# Edits to a minibinder against a DUF4440 domain-containing protein

The target is a DUF4440 domain-containing protein from Burkholderiaceae.

Target sequence: MTTGPDFFDLAHKLEDTRWQLLLNADANALTDLLSDDLQFVHSSGLKDDKTNYLDAVRAGTVIYRSANSRIETVVPLGDESFVASGALKMEATVRGTERSLHSLFMVVWRREQETWRLVAHQTTLLPA

Starting binder: SSFYRRGIEEGKEEFKKDPKKGLKMLVDLLDKAEEDLRKGRSAGMTRKEMEAIKKELDDIVALYAIAVMQ

All structures and binding outcomes here are computed, and none has been measured.

## Round 1: D58E

Binder D58, in helix 3, has no stable contact with the target. Lengthening it to glutamate is predicted to improve binding over the starting design. E58 grazes target T97, and binder Q70 gains a backbone hydrogen bond to target T123. Extra reach may help, though the new contact is marginal. D58E is carried forward.

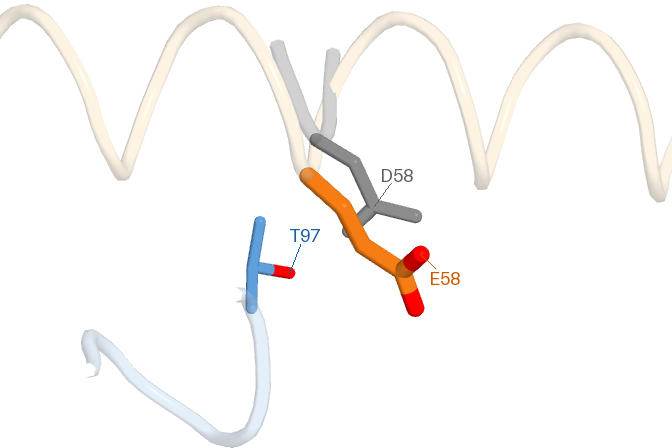
D58E beside target T97, with the old side chain gray, the new one orange and target residues blue. Dashes in these pictures mark polar contacts in a single prediction; the text counts only contacts that most of the models share.

## Round 2: D59W + A67G

In binder helix 3, D59 brushes target T97 and R99, while A67 hydrogen-bonds through the backbone to the target's S43–S44 loop. The pair is expected to make the complex far weaker than with the best design so far. No reliable binding geometry emerges. Tryptophan's bulk or glycine's tendency to loosen helices could be responsible, and both edits are dropped.

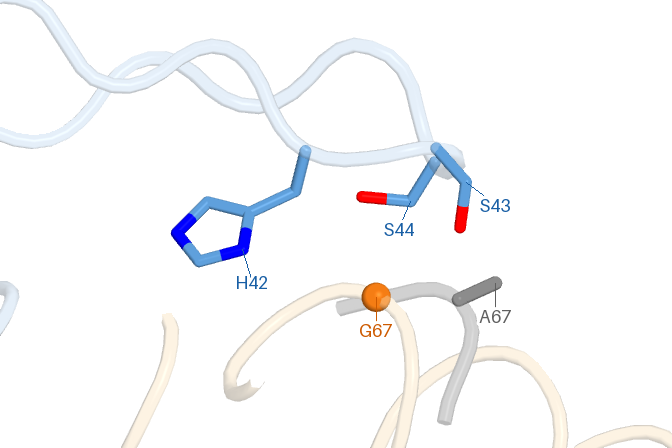
A67G with target H42, S43 and S44.

## Round 3: E58D + V61A

Binder E58 lightly contacts target T97, and V61, a turn further along, skims target V94 and R95. In silico, shortening both should sharply lower affinity. D58 and A61 make only faint contacts, and binder D31 and E34 lose their salt bridges to target R95. That loss plausibly outweighs a new bridge from binder D59 to target R99, but neither edit can be singled out. Neither is kept.

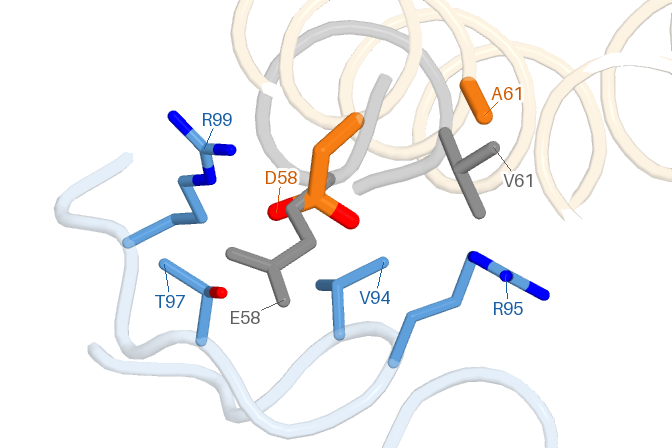
E58D + V61A with target V94, R95, T97 and R99.

## Round 4: D31W

Binder D31, in helix 2, forms a salt bridge with R95 on a target loop. With tryptophan here, modelled binding drops steeply. The binder has no dependable placement, probably because a large neutral ring cannot replace the charge pairing. D31 stays.

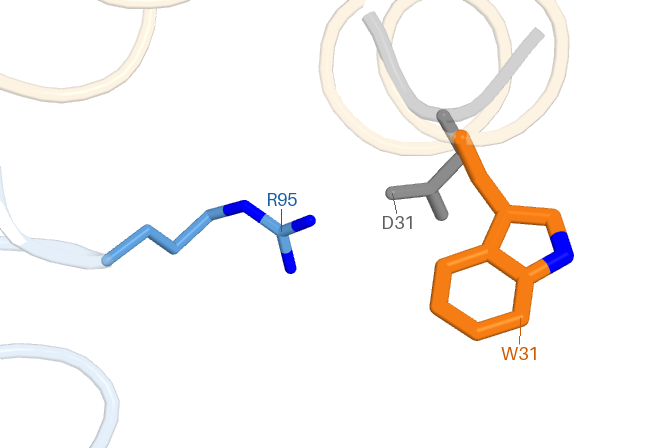
D31W with target R95.

## Round 5: V61Y

Binder V61 sits at the fringe of target V94 and R95. Upon V61Y, the complex is predicted to form much less readily. Its structure becomes uncertain, so contacts offer no explanation, although the ring may be too large for the site. The edit is discarded.

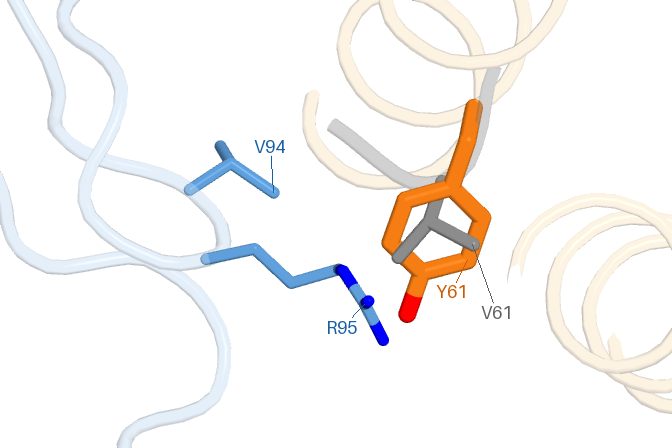
V61Y with target V94 and R95.

## Round 6: F15I

Binder F15, in helix 1, rests against target S44. Evaluation of F15I predicts severe harm to binding. No trustworthy arrangement of the two chains results. A branched aliphatic side chain may be a poor substitute for the broad aromatic face, and F15 is retained.

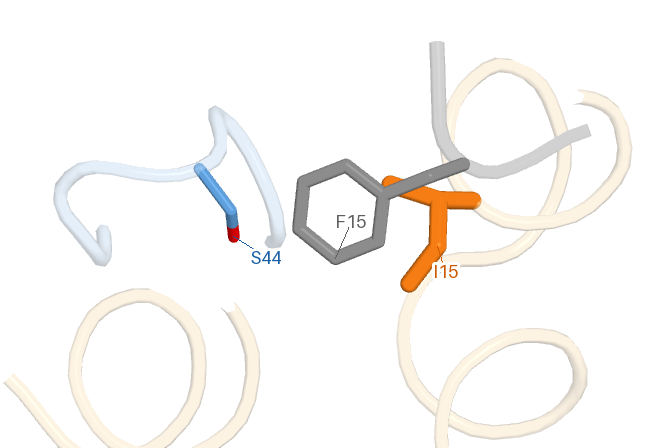
F15I with target S44.

## Round 7: L63M

Binder L63, in helix 3, lies against target R99. L63M is expected to strengthen the complex. M63 itself has no persistent target contact, but binder D59 gains a salt bridge to R99, while binder Q70 leaves target W19. The benefit may be indirect, with flexible methionine letting the arginine meet the acid. L63M joins the best design so far.

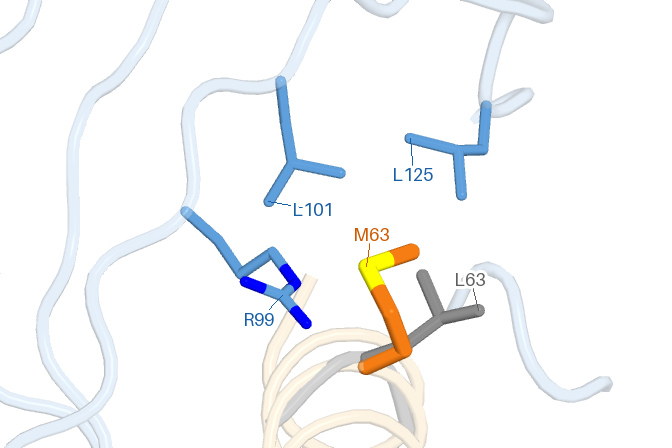
L63M with target R99, L101 and L125.

## Round 8: E34Q + A62V

Binder E34 forms a salt bridge with target R95, and binder A62 nestles against target V94, T97 and R99. In silico, the two edits together should lower affinity. Neutral Q34 only grazes R95, while V62 keeps alanine's partners and binder A65 loses target V94. Either the missing charge or crowding by valine could explain the result. The pair is set aside.

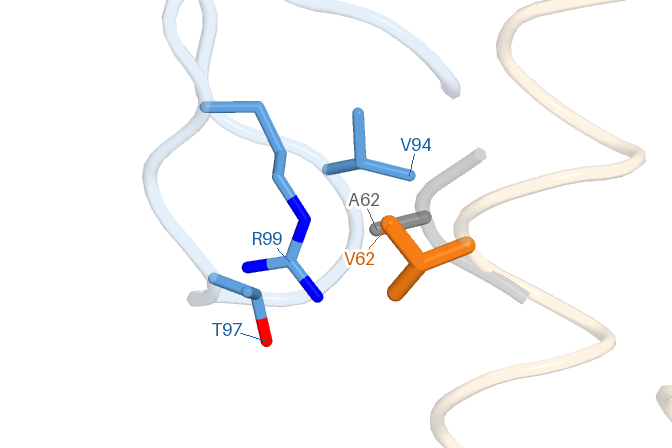
A62V with target V94, T97 and R99.

## Round 9: Q70F

Q70, the binder's last residue, contacts target Y64 and M90 and hydrogen-bonds to Y64 and the S43 backbone. With Q70F, computed binding falls sharply. The ring meets a broad patch including target L88, M90, L101 and L125, but the residue's backbone bonds shift to target H42 and T123 and its bond to Y64 disappears. Added hydrophobic contact apparently cannot make up for glutamine's polar fit. Q70 remains.

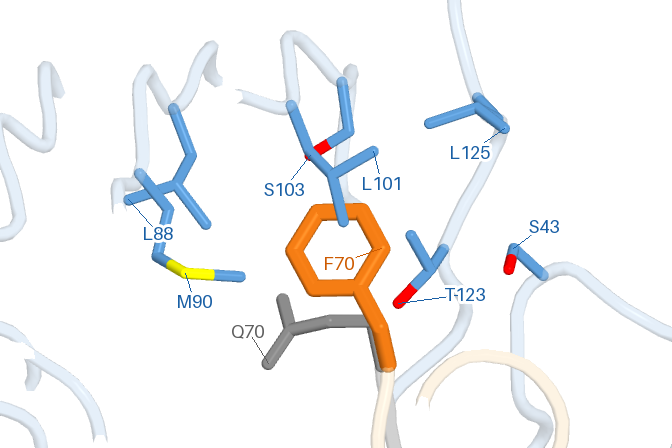
Q70F with target S43, L88, M90, L101, S103, T123 and L125.

## Round 10: A67L

Binder A67 touches target S44 and hydrogen-bonds to it through the backbone. Upon A67L, the modelled complex forms more readily. L67 preserves those bonds and also covers target S43. Binder I66 trades target V62 for L125, and binder M69 gains target Y53 and Y64. Leucine suits a helix and probably fills space beside the loop. The edit is carried forward.

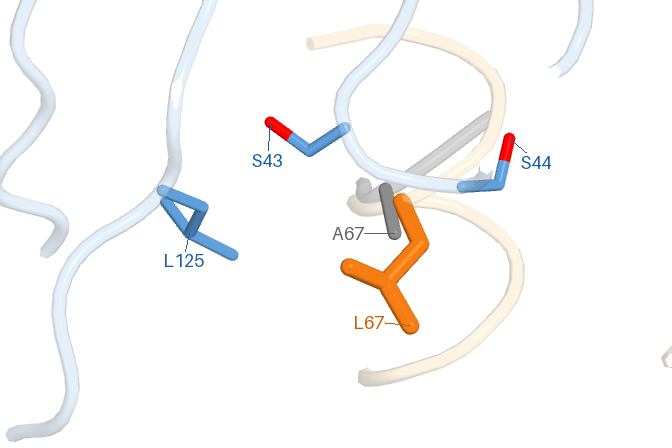
A67L with target S43, S44 and L125.

## Round 11: L30I

Binder L30, in helix 2, leans on target R95. When evaluated, L30I is predicted to hurt binding greatly. I30 hardly reaches the arginine, binder E34 loses its salt bridge to it, and binder A65 loses target V94. Leucine's shape likely helps position R95 for charge pairing, which a side chain branching nearer the backbone does less well. L30 is kept.

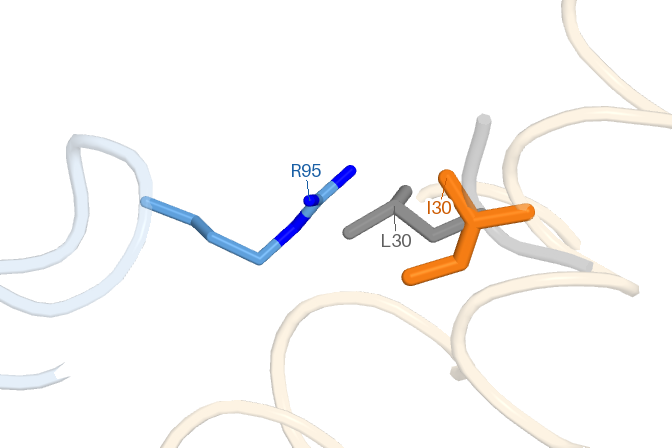
L30I with target R95.

## Round 12: F15L

Binder F15 still contacts target S44. F15L is expected to weaken the complex substantially. L15 makes no lasting target contact, and binder L67 loses target S43 amid other shifts along helix 3. Together with F15I, this suggests that the ring's size or shape matters beyond hydrophobicity alone. The edit is dropped.

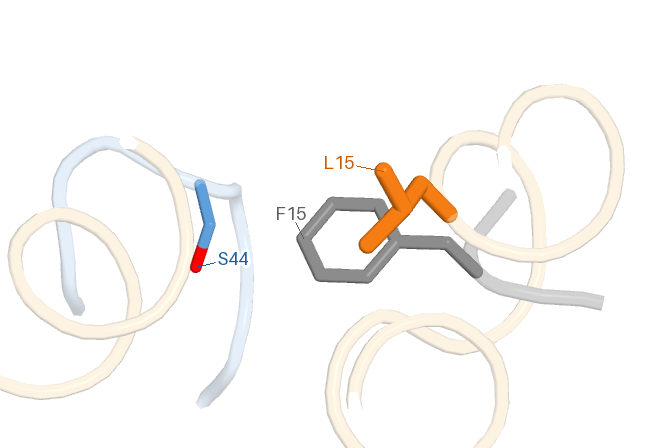
F15L with target S44.

## Round 13: V68M

Binder V68 touches target L46, and its backbone hydrogen-bonds to target H42. In silico, V68M should leave affinity about the same. M68 keeps the bond but loses L46. Elsewhere, nonpolar contacts shift, and the salt bridges from binder K20 and D59 to target D48 and R99 disappear. The backbone bond may matter more here than the side chain. The edit is not adopted in this round.

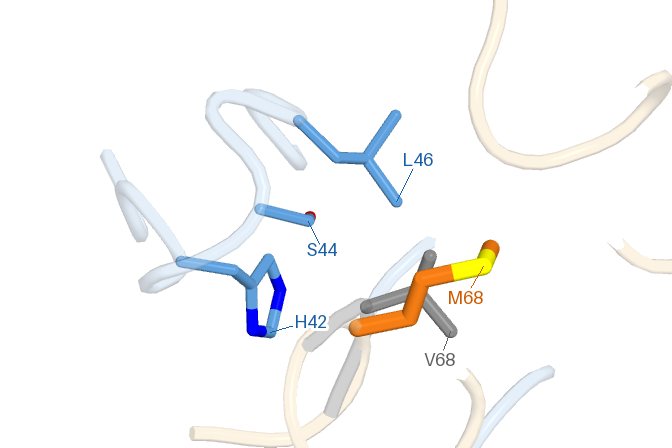
V68M with target H42, S44 and L46.

## Round 14: M63L + V68M

Binder M63 has no consistent target partner, while V68 contacts target H42 and L46. With both edited, binding rises in the model. L63 settles against target R99 and L101, M68 keeps the H42 bond, and binder D59 swaps its R99 salt bridge for a backbone hydrogen bond. Since V68M alone has little predicted effect, restoring leucine appears to help in this setting. Round 7 favors the opposite, so the preference at 63 probably depends on neighbors such as binder L67 and M68. Both edits are carried forward.

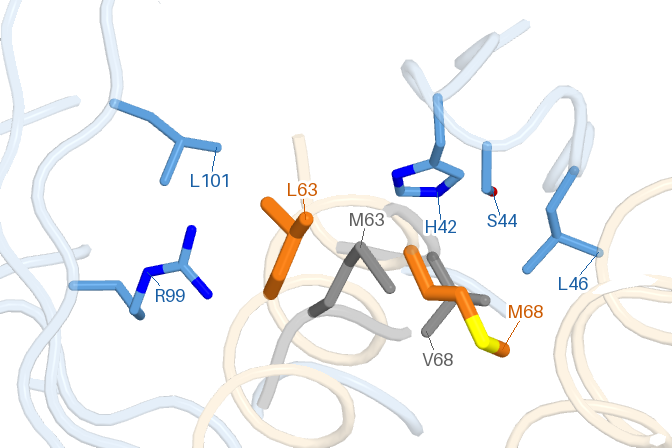
M63L + V68M with target H42, S44, L46, R99 and L101.

## Round 15: I66L

Binder I66 sits among target V62, M90, A92, V94, R99 and L101. Upon I66L, the complex is predicted to form less readily. L66 keeps these partners except M90, suggesting that isoleucine's branching better matches this mostly hydrophobic pocket. I66 stays.

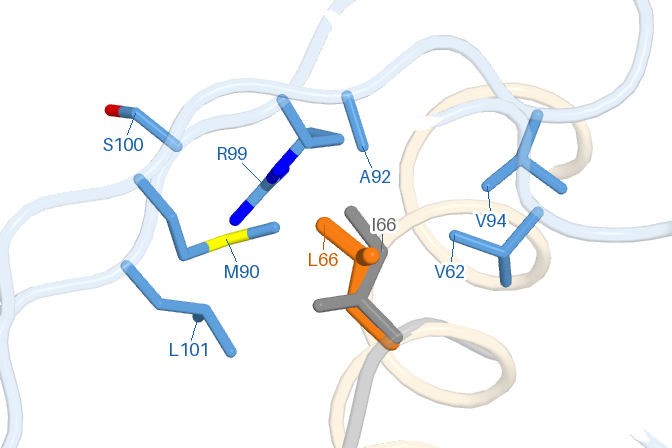
I66L with target V62, M90, A92, V94, R99, S100 and L101.

## Round 16: A65M

Binder A65 presents its methyl group to target V94. Evaluation of A65M indicates poorer predicted binding. M65 keeps V94 and adds target T61 and R95, so the contacts do not explain the decline. Confining a long, flexible side chain may cost more than it returns. The edit is discarded.

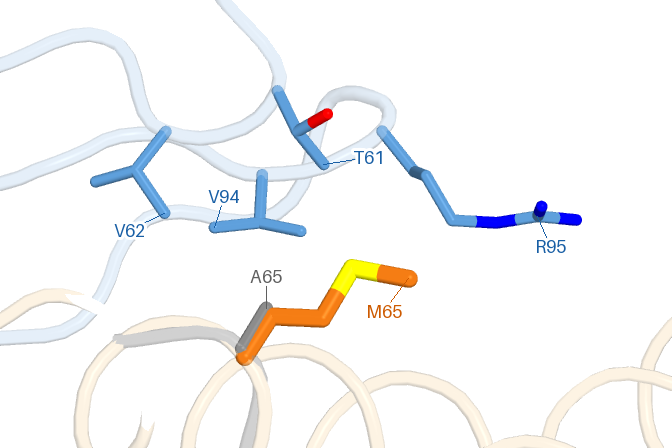
A65M with target T61, V62, V94 and R95.

## Round 17: D59K + V61L

Binder D59 has a backbone hydrogen bond to target R99, and binder V61 brushes target V94 and R95. The pair is expected to weaken the complex. K59 keeps the bond, and L61 grazes only R95. Lysine may repel the nearby arginine, or leucine may fit less well; their effects are not separated. Neither edit is kept.

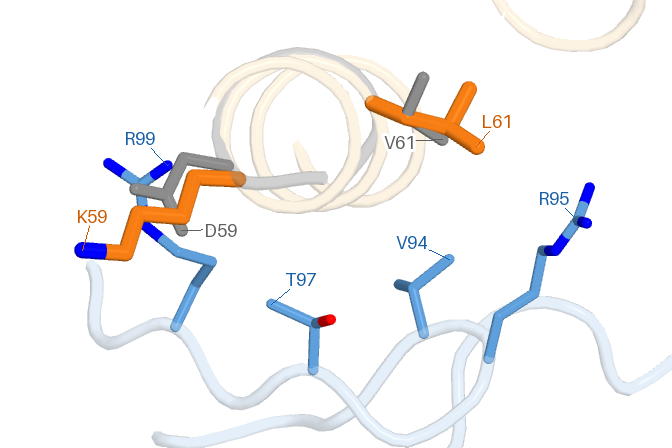
D59K + V61L with target V94, R95, T97 and R99.

## The resulting design

The best design overall comes from round 14 and differs from the start by D58E + A67L + V68M. It is predicted to bind far better than the starting design, with a confidently modelled interface.

Final binder: SSFYRRGIEEGKEEFKKDPKKGLKMLVDLLDKAEEDLRKGRSAGMTRKEMEAIKKELEDIVALYAILMMQ

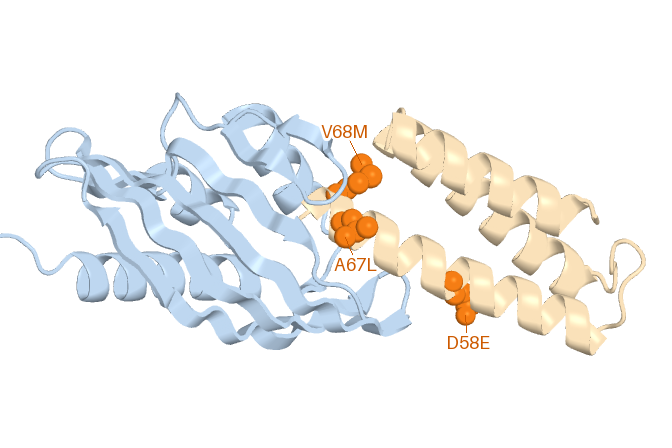
The final complex, with the target pale blue, the binder pale orange and side chains that differ from the start as orange spheres.

## What the predictions favor for this target

The end of binder helix 3 carries much of the interface. The predictions favor isoleucine at 66 for the target's hydrophobic pocket, leucine at 67 against its S43–S44 loop, and polar glutamine at 70 beside its Y64. The backbone at binder 68 and 69 bonds to target H42, and the M69 side chain covers target A56, V57 and V62. Positions 63 and 68 accept methionine, although the final context favors leucine at 63.

A second anchor surrounds target R95, where the predictions favor binder L30 with acids at 31 and 34. They also favor phenylalanine at binder 15, glutamate at 58 and a small alanine at 65. Aspartate at 59, valine at 61 and alanine at 62 are the safer choices, though the evidence comes mostly from paired edits.

The changes to avoid are removing charge partners of target R95, putting large rings at binder 31, 61 or 70, and treating leucine and isoleucine as interchangeable at 30 or 66. Additional contacts alone do not ensure better predicted binding.